Designing a nanobody against a PilZ domain-containing protein

The surface this nanobody covers has three parts: a run of β-strand residues that mixes greasy and polar side chains, a loop rich in negative charge, and the start of a helix. The target is a PilZ domain-containing protein from an unclassified Janthinobacterium. Many PilZ domains bind the bacterial signal cyclic di-GMP.

All structures and rankings here are computed; nothing was measured at the bench, so whether any design binds is unknown.

Target sequence: MQSQFYCTSIQDYGNQRLAIVRGAVSAGAVFPGMTLCMGLGDQVDVTFPISAVLDAGELLLDCDDQEGVDMLLAFAVAHEYLAIQA

Starting design: QVQLVESGGGLVQTGDSLRLSCAASGRTFSRSYGGWFRQAPGKERELVAAISPMGTVGYYADFAKGRFTISRDNAKNMLYLRMSSLKPEDTAVYYCAARDGQVHIGPPELFAYWGQGTQVTVSS

Backbone model:
Amino acid sequence: MQSQFYCTSIQDYGNQRLAIVRGAVSAGAVFPGMTLCMGLGDQVDVTFPISAVLDAGELLLDCDDQEGVDMLLAFAVAHEYLAIQA
Amino acid sequence: QVQLVESGGGLVQTGDSLRLSCAASGRTFSRSYGGWFRQAPGKERELVAAISPMGTVGYYADFAKGRFTISRDNAKNMLYLRMSSLKPEDTAVYYCAARDGQVHIGPPELFAYWGQGTQVTVSS
Repeated sequence: MQSQFYCTSIQDYGNQRLAIVRGAVSAGAVFPGMTLCMGLGDQVDVTFPISAVLDAGELLLDCDDQEGVDMLLAFAVAHEYLAIQA
Repeated sequence: QVQLVESGGGLVQTGDSLRLSCAASGRTFSRSYGGWFRQAPGKERELVAAISPMGTVGYYADFAKGRFTISRDNAKNMLYLRMSSLKPEDTAVYYCAARDGQVHIGPPELFAYWGQGTQVTVSS
């Protein structure tokens, strides 16, 4: 099952591991344990596990460490549709 | 120093699945990015997938997306590549690799340690 999430902003959670992706589910359904996928350009995709879906529909992503958080913030583009996989 | 040994390659048919394993030795493997690269005859070595030190963030080449999954088990010092829906184009020698230290994802030159490779052949 393929889901989409329209991203409006991304925020460093502040614990050197997690990030918050704000926006809304635009297709399908999203649950913890699914993965958010995005392109980095140059024919490489990156996947982040969703550790929680918060009350406002925000996604809490596990980025492994601060390098993962920084990479997400550098390459993610607000106002884009992001693919979510089971 | 990290030593890497791949296993699990072989001859399979189009549409088959195969899991490659990489046994790592060395105490720093759990602090390194792990990666799988492949090289077909006459072609340059190319990234297949890479994985963060804790195993949560995965990086995939476009040709691998949706078909291949990288994972790791740091308790066993293992790196894995599960390949499904294999195609003849996937025929190559597959290499396990590791990056040492604080690095960003980049070209193969940034990986410090390499296995000897395992052959995967996909017949039509």

Residues are numbered along each chain as shown. In the modelled starting complex, the binder's second variable loop, CDR2, does most of the work. Its S52, M54 and T56 meet the target's acidic D64, V57 packs on F48 and C63, and Y59 packs on L40, V46 and M71. Next to that loop, the framework residues Y60, D62 and K65 reach the target's D45 and Q43. CDR1 and CDR3 add little. Each design below alters the current lead, and replaces it only by ranking better.

1. Q: The starting design is the current lead. Y33F in CDR1 is combined with T56D in CDR2. How does Y33F/T56D rank? A: It ranks worse, and the lead stays. In the lead, T56 packs on the target's P49 and D62 and hydrogen-bonds to D64, while Y33 only grazes E67. The model finds no trustworthy placement for the new design, so its contacts cannot be read. Charge may be part of the reason: D56 brings a negative group towards the target's D62 and D64, which are negative too.

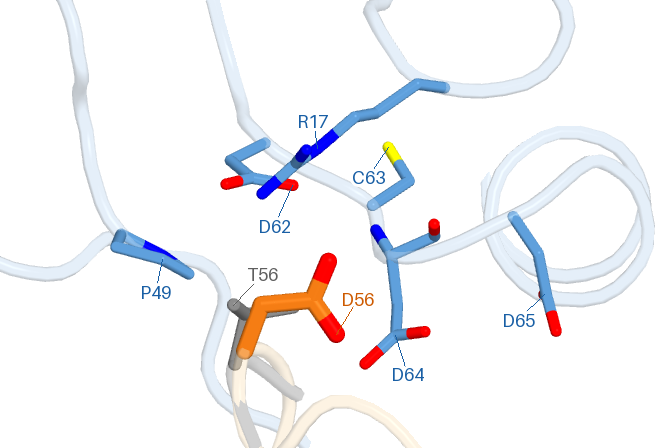
T56D near target residues R17, P49, D62, C63, D64 and D65, with the old side chain gray, the new one orange and the target blue. In every panel, a dashed line is a polar contact in that particular model; only those that persist from model to model count as bonds in the text.

2. Q: Two CDR2 substitutions, T56V and G58K, join V103L in CDR3. Where does T56V/G58K/V103L land? A: It comes out behind in the prediction, so the lead is unchanged. G58 had hydrogen-bonded to the target's T47 through its backbone, and T56 had bonded to D64; V103 made only slight contact with E67. No reliable pose emerges for the variant. Valine is close to threonine in size but cannot hydrogen-bond through its side chain, which may have cost the D64 contact.

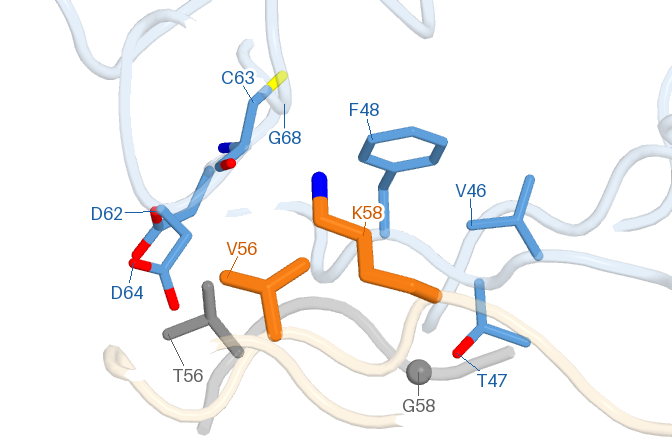
T56V and G58K near target residues V46, T47, F48, D62, C63, D64 and G68.

3. Q: In CDR2 a large aromatic shrinks to a methyl group, Y59A, alongside V103I in CDR3. What becomes of Y59A/V103I? A: It ranks about level with the lead, which is kept. Y59 had packed on the target's L40, V46 and M71; A59 keeps only V46. Elsewhere, I103 gains a backbone hydrogen bond to E67, and the binder's framework L47 now packs on V44. Those gains may offset the smaller side chain's lost packing.

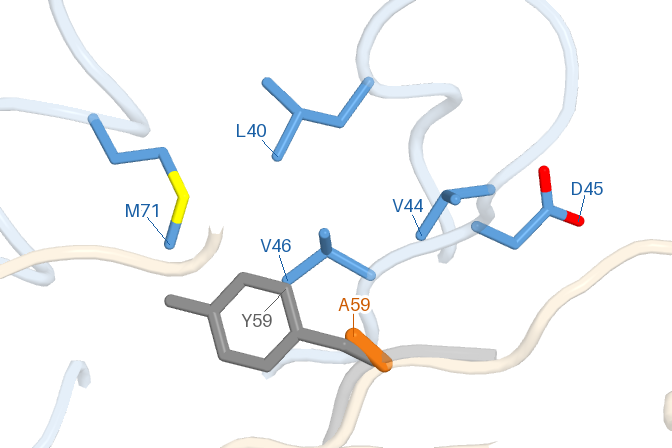
Y59A near target residues L40, V44, D45, V46 and M71.

4. Q: V103I returns, now with G58Q in CDR2. Does G58Q/V103I rank above or below the lead? A: Below: it ranks worse and is dropped. The lead's G58 bonds to the target's T47 through its backbone, and V103 barely meets E67. The model cannot place this variant with confidence. V103I drew level in the previous design, so suspicion falls on Q58, perhaps because its side chain is bulky where glycine has none.

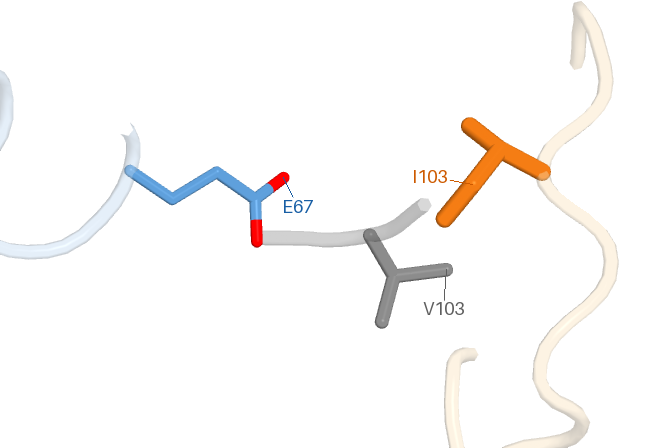
V103I near target residue E67.

5. Q: Two neighbours in CDR2 grow at once, S52M and G55W. How does S52M/G55W fare? A: It ranks worse, leaving the lead in place. S52 had packed on the target's D64 and hydrogen-bonded to it, with G55 just touching the same residue. The new design has no dependable pose. Both replacements are much larger and mostly nonpolar, probably a poor match for a charged aspartate, though the two effects cannot be separated.

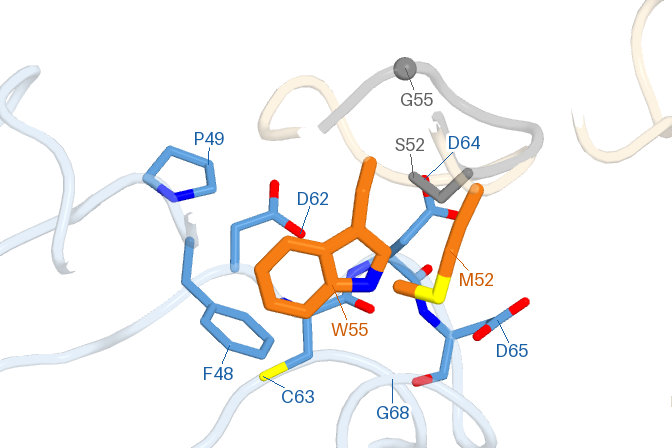
S52M and G55W near target residues F48, P49, D62, C63, D64, D65 and G68.

6. Q: Three CDR2 positions change together: T56F, V57P and Y59I. What does T56F/V57P/Y59I do to the ranking? A: The design comes out behind in the prediction, and the lead stands. Three sets of contacts were at stake: T56 with the target's P49, D62 and D64, V57 with F48 and C63, and Y59 with L40, V46 and M71. No convincing pose replaces them. Phenylalanine cannot make threonine's hydrogen bonds to D64, one possible reason among three changes.

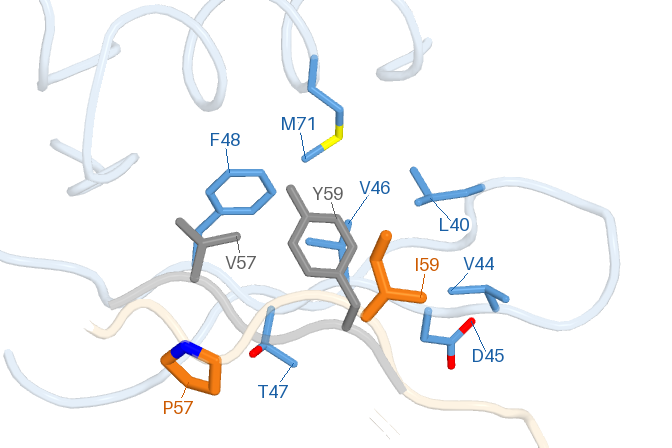
Y59I and V57P near target residues L40, V44, D45, V46, T47, F48 and M71.

7. Q: S52T is a small step, serine to threonine, made in CDR2 with G58M and with V103I in CDR3. Where does S52T/G58M/V103I rank? A: It ranks worse, so nothing is carried forward. The lead's S52 bonds to the target's D64 and G58 to T47; the variant's own contacts are too uncertain to read. Threonine keeps serine's hydroxyl, so lost polarity is not the obvious explanation. Added bulk at 52 or 58 may matter.

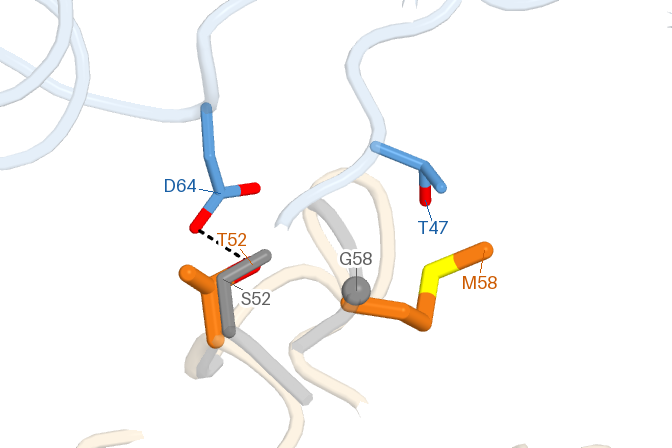
G58M and S52T near target residues T47 and D64.

8. Q: Y33F in CDR1, P53N in CDR2 and V103I in CDR3 are combined. Is Y33F/P53N/V103I an advance? A: No, it ranks worse and the lead remains. All three original residues had only light contact with the target: Y33 and V103 with E67, P53 with D64 and D65. The model commits to no pose for the new design, and such faint starting contacts do not explain the drop.

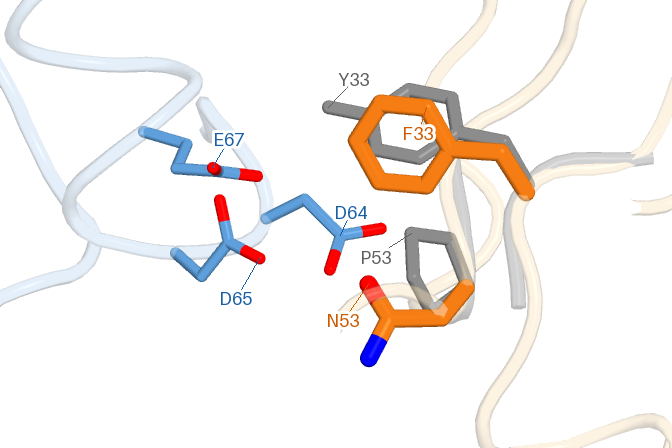
Y33F and P53N near target residues D64, D65 and E67.

9. Q: CDR2 takes on S52H, P53A and T56R, the last adding a positive charge. How does S52H/P53A/T56R compare? A: It comes out behind in the prediction and is set aside. S52 and T56 had both hydrogen-bonded to the target's D64, and P53 had brushed D64 and D65. Arginine's charge should suit this acidic loop, yet no trusted pose appears. The contacts leave the result unexplained.

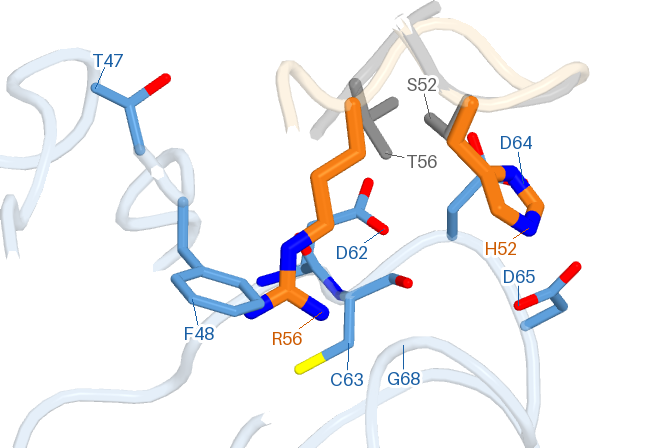
T56R and S52H near target residues T47, F48, D62, C63, D64, D65 and G68.

10. Q: M54R places a positive charge in CDR2, and V103L accompanies it in CDR3. Where does M54R/V103L finish? A: It ranks better and becomes the current lead. M54 had packed on the target's D64 and bonded to it through its backbone. R54 keeps both contacts, adds a side-chain hydrogen bond to D64's backbone, and packs on R17, despite the like charge there. L103 gains a backbone hydrogen bond to E67. Arginine's attraction to D64 probably helps, but the share due to L103 is unknown.

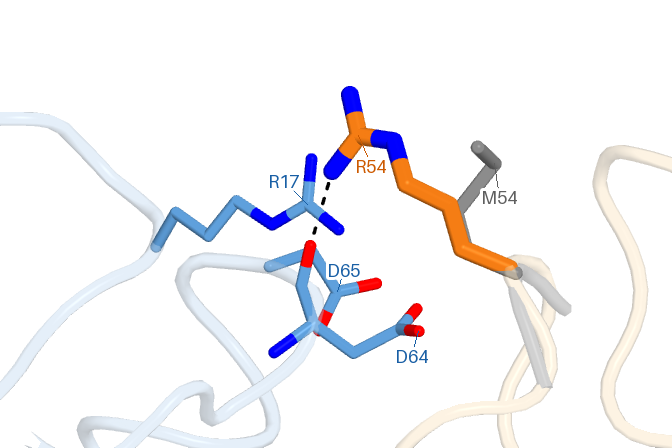
M54R near target residues R17, D64 and D65.

11. Q: On the new lead, with R54 and L103, adjacent CDR2 residues change: V57P and G58R. What happens to V57P/G58R? A: It ranks far worse, and the lead holds. V57 had packed on the target's F48 and C63, and G58 had bonded to T47. The variant yields no usable pose. Arginine is large and charged where glycine has no side chain, which may contribute, but proline came with it.

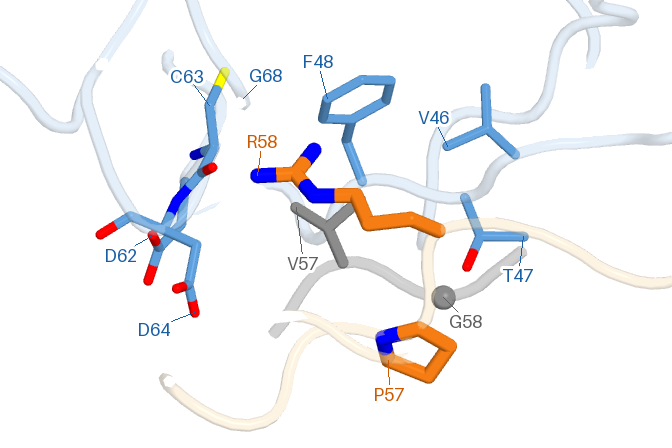
G58R and V57P near target residues V46, T47, F48, D62, C63, D64 and G68.

12. Q: P53K and V57P in CDR2 are paired with D100E in CDR3. How does P53K/V57P/D100E do? A: It falls far behind in the prediction, so the lead is untouched. P53 had just touched the target's D64 and D65, V57 had packed on F48 and C63, and D100 had no lasting contact. Again the pose is unreliable. A lysine near two aspartates ought to be welcome, so the contacts give no clear account of the fall.

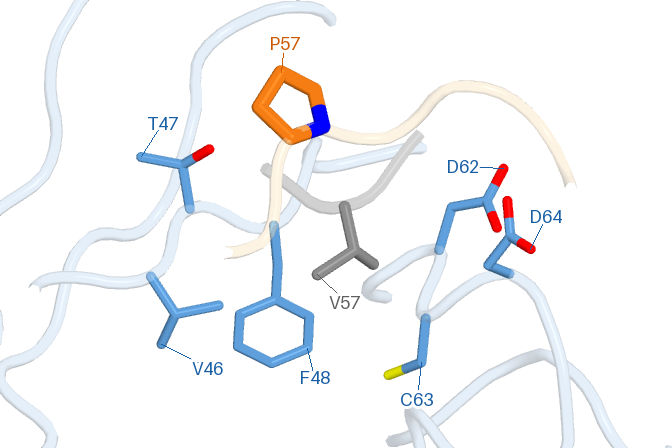
V57P near target residues V46, T47, F48, D62, C63 and D64.

13. Q: P53K is tried again, now with G58L in CDR2 and L103K in CDR3. Where does P53K/G58L/L103K rank? A: It ranks far better and is the new current lead. K53 forms a salt bridge with the target's D65 and a backbone hydrogen bond to D64. L58 keeps a backbone-to-backbone bond with T47. K103 loses L103's bond to E67, while framework L47 gains packing on V44. Opposite charges at K53 and D65 likely help, but the three substitutions are not separated.

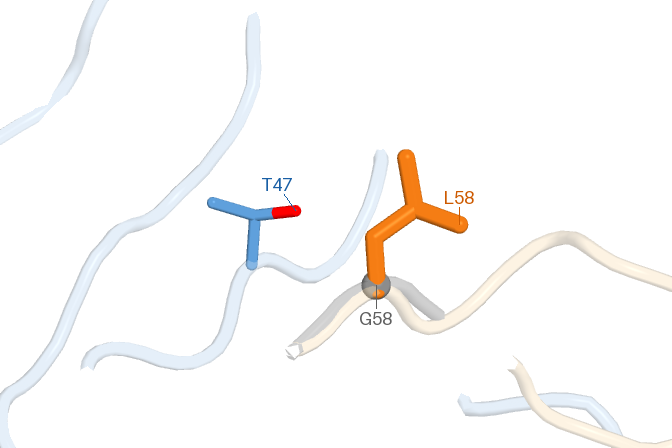
G58L near target residue T47.

14. Q: The lead now carries K53, R54, L58 and K103. V57P in CDR2 joins G106F in CDR3. What does V57P/G106F do? A: It ranks far worse and is not kept. V57 had packed on the target's F48 and C63, and G106 had lightly touched M71 and F75. No secure pose is found. Phenylalanine's bulk in place of glycine may be hard to fit, though V57P could equally be responsible.

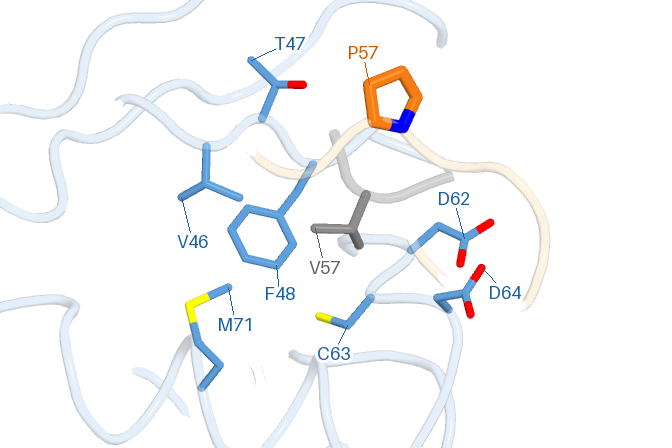
V57P near target residues V46, T47, F48, D62, C63, D64 and M71.

15. Q: Y33T in CDR1 is combined with K53R and T56G in CDR2. Does Y33T/K53R/T56G move the ranking? A: Hardly: it ranks about the same, and the lead is retained. R53 repeats K53's contacts with the target's D64 and D65, as its matching charge would suggest. G56 keeps only a backbone bond to D64, and T33 loses packing on E67. R99's salt bridge with E67 and Y59's packing on M71 also go, but K103 now pairs with E67, and H104 reaches D65 and E67.

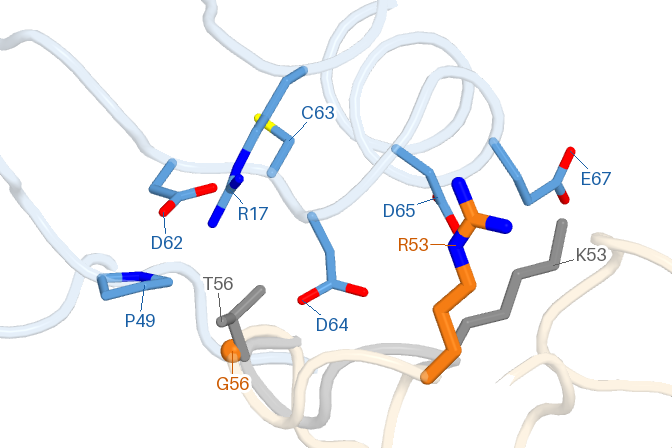
T56G and K53R near target residues R17, P49, D62, C63, D64, D65 and E67.

16. Q: Both positive CDR2 residues become tyrosine, K53Y and R54Y, while Y59 becomes threonine. How does K53Y/R54Y/Y59T rank? A: It ranks worse, and the lead stays. Y53 keeps a backbone bond to the target's D64 but loses the salt bridge with D65. Y54 still meets D64 but no longer packs on R17, and T59 only skims the strands. The lost positive charge beside the acidic loop is a likely factor, with Y59T a possible contributor.

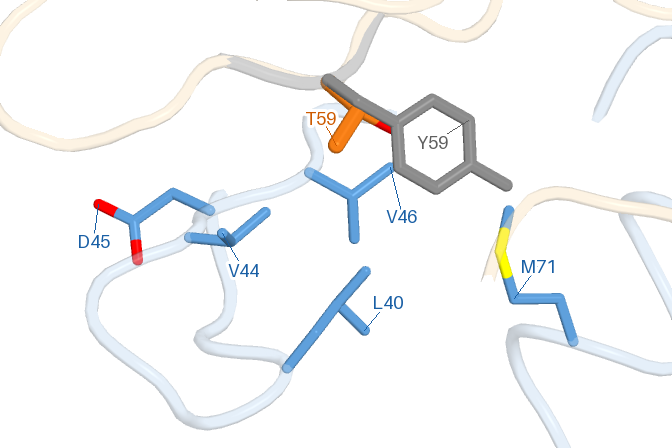
Y59T near target residues L40, V44, D45, V46 and M71.

17. Q: T56G and V57P change CDR2, and I105L changes CDR3. Where does T56G/V57P/I105L come out? A: It comes out behind in the prediction, leaving the lead as it was. G56 retains only faint contact with the target's T47, P49 and D64. P57 still packs on F48 and C63, and adds D64; L105 newly packs on L40. Lost packing at 57 therefore cannot be the explanation. The missing threonine contacts may be, although T56G drew level in an earlier design.

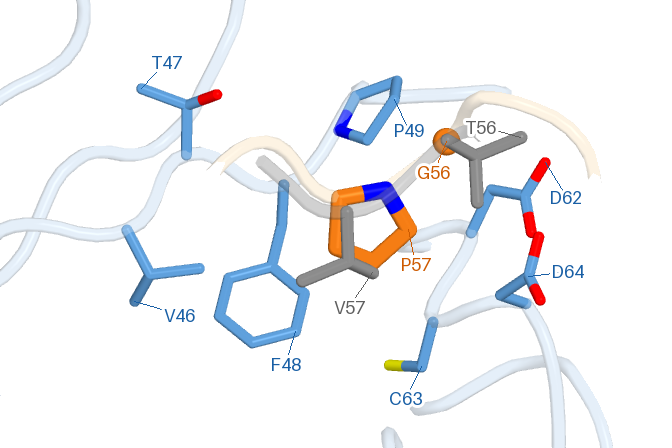
V57P and T56G near target residues V46, T47, F48, P49, D62, C63 and D64.

The best design overall is the one from trial 13, which differs from the start by P53K, M54R, G58L and V103K. It ranks far better than the start, with moderate confidence in its predicted interface.

Final design: QVQLVESGGGLVQTGDSLRLSCAASGRTFSRSYGGWFRQAPGKERELVAAISKRGTVLYYADFAKGRFTISRDNAKNMLYLRMSSLKPEDTAVYYCAARDGQKHIGPPELFAYWGQGTQVTVSS

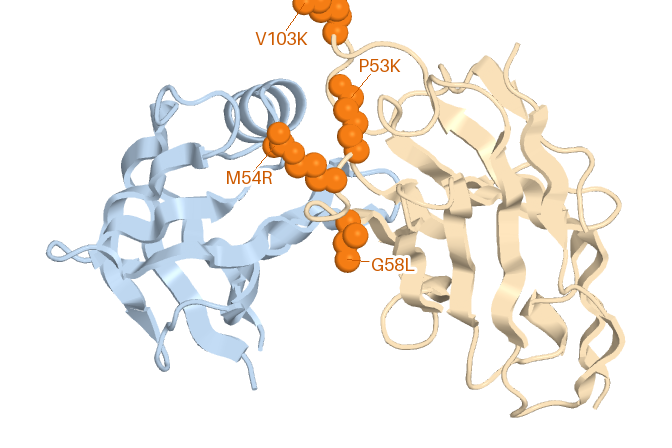
The whole final complex, with the target pale blue, the binder pale orange and the side chains that differ from the start shown as orange spheres.

What this target wants from a binder, as far as the predictions show, is a CDR2 that answers its acidic loop. They favor positive side chains at 53 and 54, facing the target's D64 and D65. K53 and R54 each arrived in a design that advanced, and R53 held level. Charge alone is not enough, since K53 also appeared in a poor design with V57P, and T56R ranked worse in company.

At 52, the predictions favor keeping small, polar serine against D64: methionine, threonine and histidine, all larger, each sat in a design that ranked worse. At 56, threonine is the safer choice. Aspartate, valine, phenylalanine and arginine all came in losing groups, but glycine once drew level, so threonine is not proven essential.

At 57, keep valine and avoid proline: all five designs with V57P fell behind, though never with that substitution alone. At 58, leucine belongs to the best design, whereas lysine, glutamine, methionine and arginine did not advance. Because methionine is nonpolar too, this supports leucine itself rather than greasy residues in general.

Y59 packs well on the target's strands, yet Y59A held level, so its ring looks useful rather than required. Position 103 seems permissive, and its lysine has no steady contact in the final model. The framework contacts of Y60, D62 and K65 with the target's Q43 and D45 were never varied; keeping them is sensible but untested.